The target was the repressor LexA from Longispora, possibly a single domain of it.

Target sequence: MIELLTDTRREVLATIAGYTRSHGYPPSLREVAASTGLSTTTTDYHLRRLANGGYVRRDYGRSRSLVLTDLGSAVAL

Starting antibody Fv, with heavy (HC) and light (LC) chains each numbered sequentially: VH: EVQLQESGPSLVKPSQTLSLTCSVTGDSSSSFRWSWIRKFPGNKLEYMGYILNTGLTNYHPSLKSRISITRDTSKNQYYLQLNSVTTEDTATYYCASSTGAVWGAGTTVTVSS VL: DIVLTQSPATLSVTPGDSVSLSCRASQSVIDGLHWYQQKSHESPRLLIKYISTLESGIPSRFSGSGSGTDFTLSINSVETEDFGMYFCQQNFDKLPTFGGGTKLEIK

Predicted starting complex, target first:
Amino acid sequence: MIELLTDTRREVLATIAGYTRSHGYPPSLREVAASTGLSTTTTDYHLRRLANGGYVRRDYGRSRSLVLTDLGSAVAL
Amino acid sequence: EVQLQESGPSLVKPSQTLSLTCSVTGDSSSSFRWSWIRKFPGNKLEYMGYILNTGLTNYHPSLKSRISITRDTSKNQYYLQLNSVTTEDTATYYCASSTGAVWGAGTTVTVSS
Amino acid sequence: DIVLTQSPATLSVTPGDSVSLSCRASQSVIDGLHWYQQKSHESPRLLIKYISTLESGIPSRFSGSGSGTDFTLSINSVETEDFGMYFCQQNFDKLPTFGGGTKLEIK
């Protein structure tokens, strides 16, 4: 089933982009969750969907490994 | 701690534009999303939309053609515009922070001739 | 959009009764389900976030449970101050939505 990029997932992308721009390094899962008003469980769900869609890359089990792909960056704004 | 207060007219005529302001004071650094919610007569809540600190907006599908949420970062204010109002837009309007932990006191708007 | 259906529409109880309020989602919201109270002439107040986490300052007689699509707010020994409207809200995906509400009123 093809799944559209939801407004919530766009918001998660915008959060990652904004955090990375202002800090020079990516946010942690907990920081994304806090900034979006989502739980870490819900945030992880959306990040998995974004990774499968090619919008972000992450290293399983490593903190601060969230990196927007070129596609993710283009969609974030 | 963050505090929110809605302001604007209490009476608007049909077909006019409803314009409301949410003024934010205190420490707003933990909030990324600023929302507008309304309560209709009959105690039904409707989530109207929000604006993120990035400027991105998301709106209720039934309102998309006539709603606008904007912000002025220098004043720490968030704005709701609702065009072409009808009597069915009569409600109490609230603004709220990201987590929904902090709401304004609400402002009641009546749409009537 | 994710639809939340609350039942019953009205609960009439005597102070001291224990009650449960139901919220059912049209799709799984994982843990993105929250509960609000709204008393007459007041703004909504967040009671429970993420299904079961009590918001700071909320009495322990309130509790939340459930998973996926079926959620329950429980009030152990209702007090007179608890009468009013109760809403569930999802903040999982797409625009957040509220349930239709349950009115808790004195019998």

All structures and changes in binding described here were computed, and none was measured.

The first mutant was LC Y50D+K94F. Tyr50 had rested against target Leu38 and Ser39, while Lys94 hydrogen-bonded through its backbone to target Thr8. Predicted binding was improved, and the mutant became the parent sequence. Asp50 only grazed Ser39, whereas Phe94 kept the backbone bond and added packing on target Thr6. LC Asp31 also came to lie against target Thr41. The added nonpolar surface at 94 may have helped, but neither substitution was tested alone.

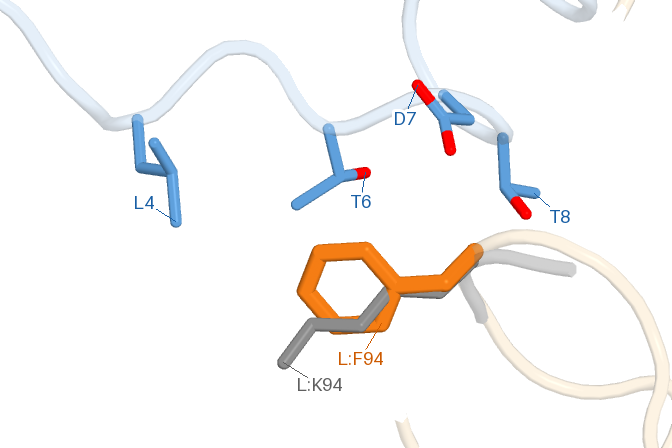
LC K94F near target Thr6, Asp7 and Thr8, with the old side chain in gray, the new one in orange and target residues in blue. Only one of the repeated predictions is pictured each time, with dashes for its possible hydrogen bonds; the discussion ignores those that don't recur across predictions.

LC F92L replaced a ring that lay against target Thr42, Tyr45 and His46. The mutant was inferior by the score and was dropped. Leu92 retained the backbone hydrogen bond to His46 and the packing on Thr42 and Tyr45, but no longer packed on His46. In this background, the smaller side chain probably covered that helical face less fully.

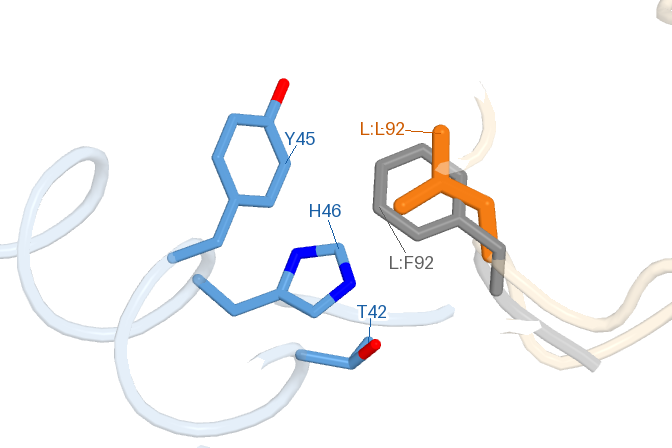
LC F92L beside target Thr42, Tyr45 and His46.

LC I30V shortened a side chain that touched target Tyr45. Predicted binding was essentially unchanged, and the parent sequence stayed. Valine still reached Tyr45, suggesting that the extra carbon of isoleucine contributed little.

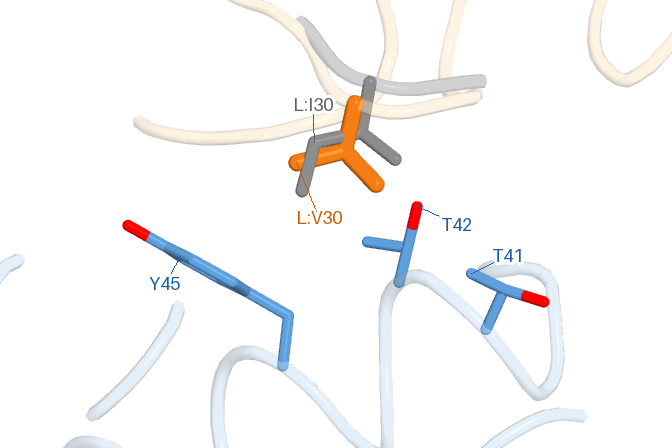
LC I30V with target Thr41, Thr42 and Tyr45.

Next came HC S31D+R33E with LC D31L+D50N. HC Arg33 had formed a salt bridge with target Glu11 and a hydrogen bond to the backbone of target Thr36. LC Asp31 had hydrogen-bonded to target Ser39 and Thr42, LC Asp50 had brushed Ser39, and HC Ser31 had no lasting contact. The result was a large predicted loss, and no reliable complex could be modelled. Glutamate at 33 would face a like charge, and leucine at LC 31 cannot accept hydrogen bonds from hydroxyls, so either could have been responsible.

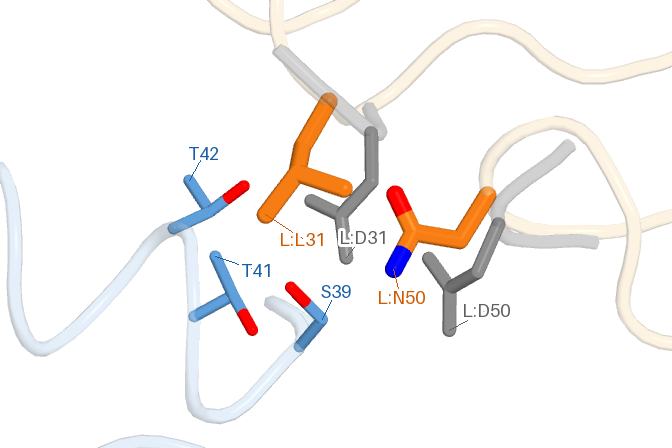
LC D31L and D50N laid onto the parent's pose, near target Ser39, Thr41 and Thr42.

HC R33Y with LC D50N+F92E changed the partner of target Glu11, the slight contact with target Ser39 and the ring against target Tyr45 and His46. This mutant was predicted to bind far more weakly, and its placement on the target was uncertain. Losing the salt bridge and putting a charge on a packing surface were both plausible causes.

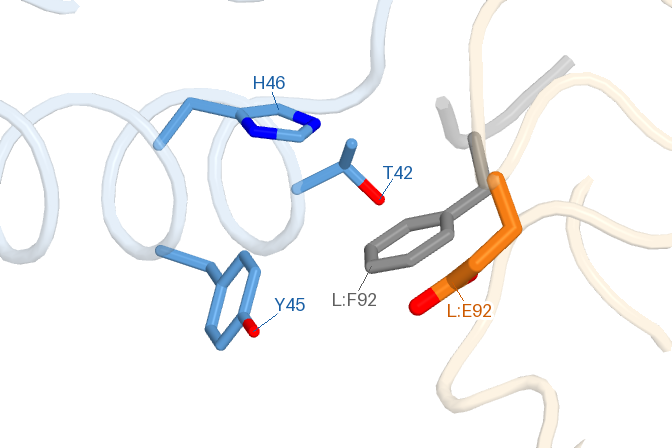
LC F92E superimposed on the parent's pose, with target Thr42, Tyr45 and His46.

In HC L52H+N58R, the original leucine had packed on target Glu11, and the asparagine had hydrogen-bonded to target Asp7. Predicted binding was sharply reduced, with no trustworthy binding mode. Arginine might seem a natural partner for Asp7, but it or the histidine may have fitted poorly where compact side chains had sat.

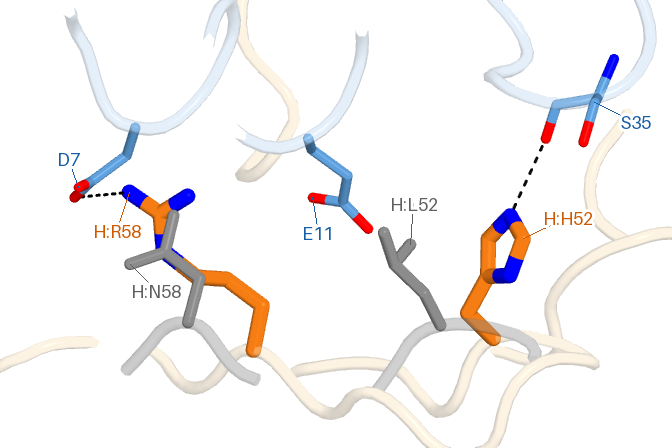
HC L52H+N58R near target Asp7, Glu11 and Ser35.

HC F32Y was paired with LC D50Y. Phe32 had packed on target Ala34 and Ser35, and Asp50 had only skimmed target Ser39. The pair was far inferior by the score and gave no dependable pose. Since the starting design had accommodated LC Tyr50, suspicion fell on the new hydroxyl at HC 32, though it was not tested separately.

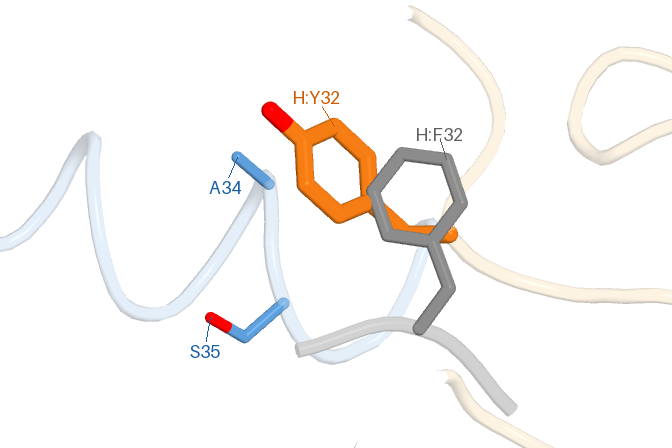
HC F32Y beside target Ala34 and Ser35.

HC L56W was combined with LC I30V+G32A. Leu56 had made glancing contact with target Glu11 and Ala14, Ile30 had touched target Tyr45, and Gly32 had just reached target Thr42. There was a predicted gain, and all three substitutions entered the parent sequence. Trp56 packed on target Arg10 and Ala14, Val30 stayed on Tyr45, and Ala32 lightly touched target Leu38 and Thr42. LC Asp93 gained contacts with target Thr8 but lost its salt bridge to target Arg9. As I30V alone had been neutral, the broad indole was a likely contributor, although Ala32 could have shared the credit.

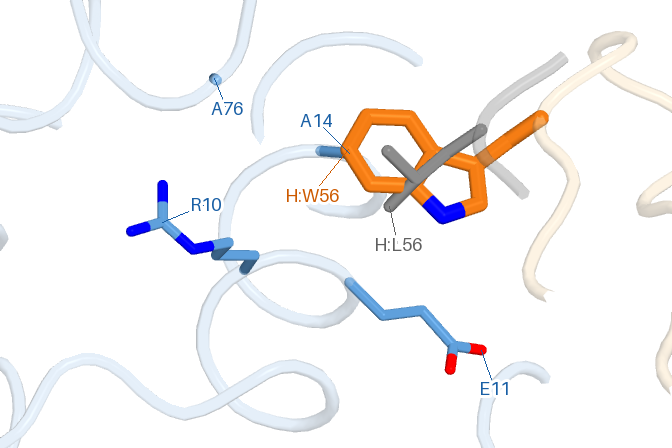
HC L56W with target Arg10, Glu11 and Ala14.

The next mutant carried HC S98G+A101D and LC F92L+D93E. Neither HC residue had a persistent target contact. Phe92 had packed on target Thr42, Tyr45 and His46, and Asp93 had hydrogen-bonded to target Thr6 and Thr8. It proved superior by the score and became the parent sequence. Glu93 bonded to Thr6 and restored the salt bridge to target Arg9, perhaps through its longer reach. Leu92 packed on Tyr45 and His46, the HC positions stayed off the target, and LC Asn91 lost its bond to the backbone of target Gly37. F92L had been unfavorable alone, so its companions may have offset its cost or changed its fit.

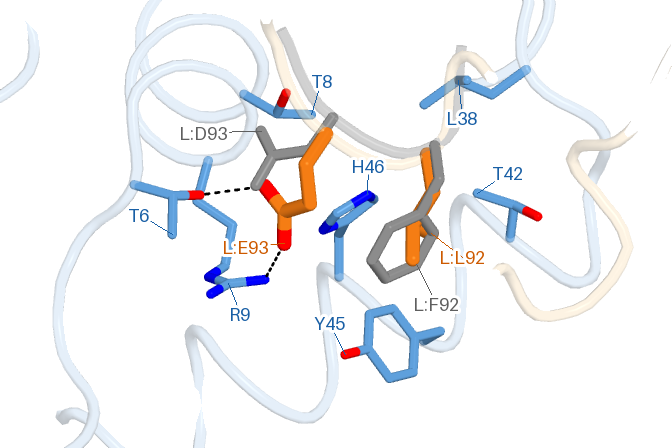
LC D93E+F92L with target Thr6, Thr8, Arg9, Tyr45 and His46.

HC Y50N with LC D31L replaced a tyrosine hydrogen-bonded to target Glu11 and the aspartate bonded to target Ser39 and Thr42. A large predicted loss followed, and the complex could not be modelled with confidence. Asparagine was probably too short to stand in for tyrosine, and leucine offered the hydroxyls no partner.

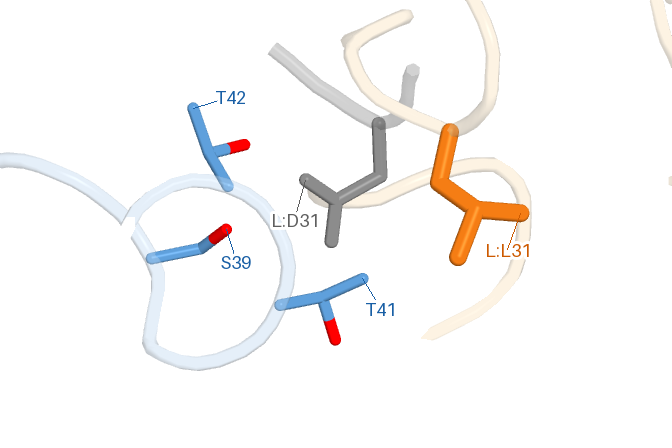
LC D31L near target Ser39, Thr41 and Thr42.

HC T54N altered a loop residue with no stable target contact. The mutant was predicted to bind more tightly and was carried forward. Asn54 also stayed clear of the target, so contacts did not explain the gain.

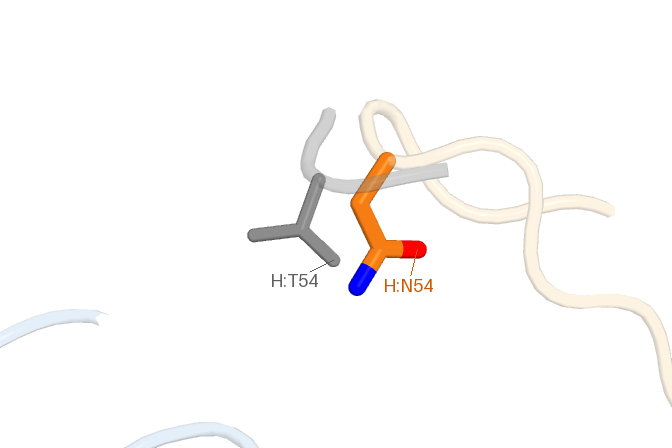
HC T54N, with no target residue close enough to be drawn.

HC L52I+N58S was then tried with LC E93D+F94R. Leu52 and Asn58 had contacted target Glu11 and Asp7, respectively. Glu93 had engaged target Thr6, Thr8 and Arg9, and Phe94 by then packed on target Thr8, Glu11 and Leu38. Predicted binding was reduced. Ile52, Ser58 and Asp93 preserved the main interactions, including the salt bridge, and HC Phe32 gained contact with target Thr36. Arg94 kept the backbone bond to Thr8 but packed only on Thr6, making the loss of the ring's contacts a plausible cause.

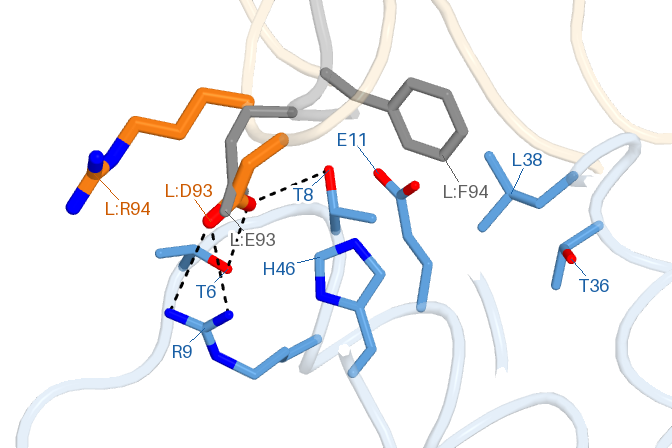
LC E93D+F94R among target Thr6, Thr8, Arg9, Glu11 and Leu38.

HC F32D with LC D31N+E93D changed the ring on target Ser35, the partner of target Ser39 and Thr42, and the partner of target Arg9. The mutant was far inferior by the score. Asn31 reproduced the aspartate's contacts, but Asp32 lost hold of the target, and Asp93 retained Thr8 while losing Thr6 and Arg9. These losses probably outweighed a new contact between LC Phe94 and target Thr36.

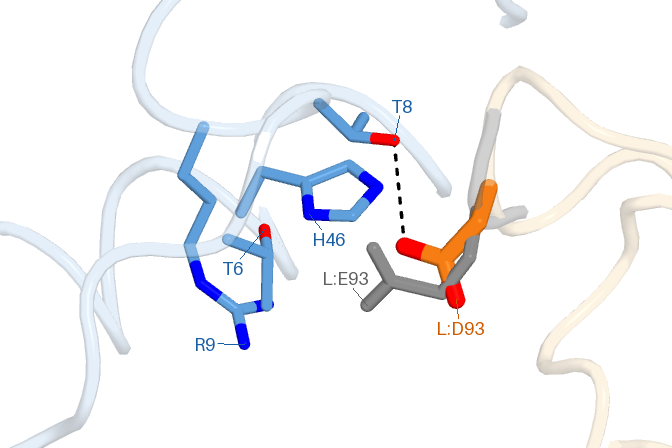
LC E93D with target Thr6, Thr8 and Arg9.

LC E93H on its own replaced the carboxylate that engaged target Thr6, Thr8 and Arg9. Predicted binding was greatly reduced, and no convincing pose emerged. Histidine lacks the negative charge, which suggested that this polar site needed an acidic partner.

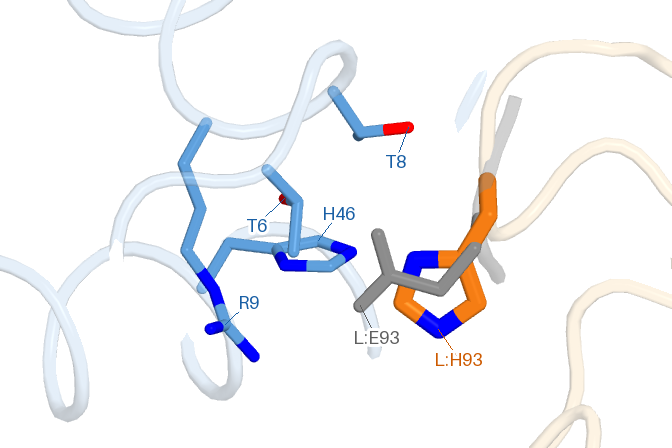
LC E93H beside target Thr6, Thr8 and Arg9.

In LC D50E+F94L, the aspartate had grazed target Ser39, and the phenylalanine had packed on target Thr8, Glu11 and Leu38. This gave a predicted loss, and the parent sequence was kept. Glu50 packed on Ser39 and Leu94 reached the same residues as the ring had, but LC Glu93 lost its Arg9 salt bridge and its packing on target Thr6. One of the substitutions may have shifted the loop carrying Glu93.

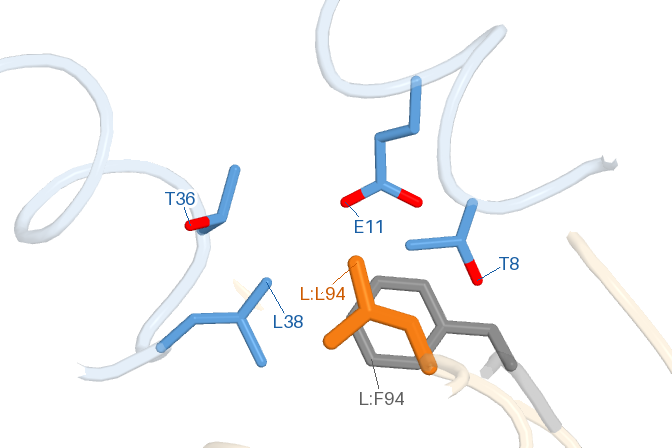
LC F94L with target Thr8, Glu11, Thr36 and Leu38.

The best design overall was the parent sequence established by HC T54N. It carried HC T54N+L56W+S98G+A101D and LC I30V+G32A+Y50D+F92L+D93E+K94F, had a confidently modelled interface, and was predicted to bind far more tightly than the starting design.

Final sequence: VH: EVQLQESGPSLVKPSQTLSLTCSVTGDSSSSFRWSWIRKFPGNKLEYMGYILNNGWTNYHPSLKSRISITRDTSKNQYYLQLNSVTTEDTATYYCASGTGDVWGAGTTVTVSS VL: DIVLTQSPATLSVTPGDSVSLSCRASQSVVDALHWYQQKSHESPRLLIKDISTLESGIPSRFSGSGSGTDFTLSINSVETEDFGMYFCQQNLEFLPTFGGGTKLEIK

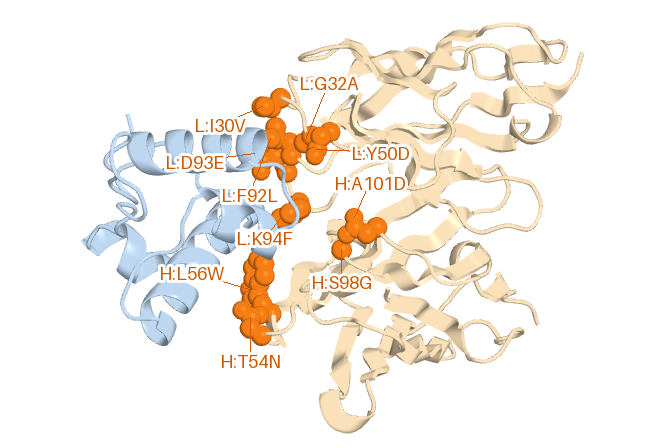
The final complex, with the target in pale blue, the binder in pale orange and side chains that differ from the start as orange spheres.

The predictions favored polar partners at both ends of the site. Target Glu11 was held by a positive charge at HC Arg33 and a hydroxyl at HC Tyr50, with HC Leu52 and, in the final model, HC Trp56 packed against it. Target Asp7 took a small hydrogen-bonding residue at HC 58. Target Thr6, Thr8 and Arg9 were best served by an acid at LC 93, glutamate in the best design, while target Ser39 and Thr42 paired with a hydrogen-bond acceptor at LC 31.

Elsewhere the models favored nonpolar cover: phenylalanine at HC 32 on target Ser35, phenylalanine at LC 94 on target Thr8, Glu11 and Leu38, and hydrophobic side chains at LC 30 and 92 on target Tyr45. They argued most directly against histidine at LC 93. On evidence from combined substitutions only, they also disfavored replacing HC Arg33, Tyr50 or Phe32, leucine at LC 31, HC His52 together with Arg58, and charged residues at LC 92 or 94.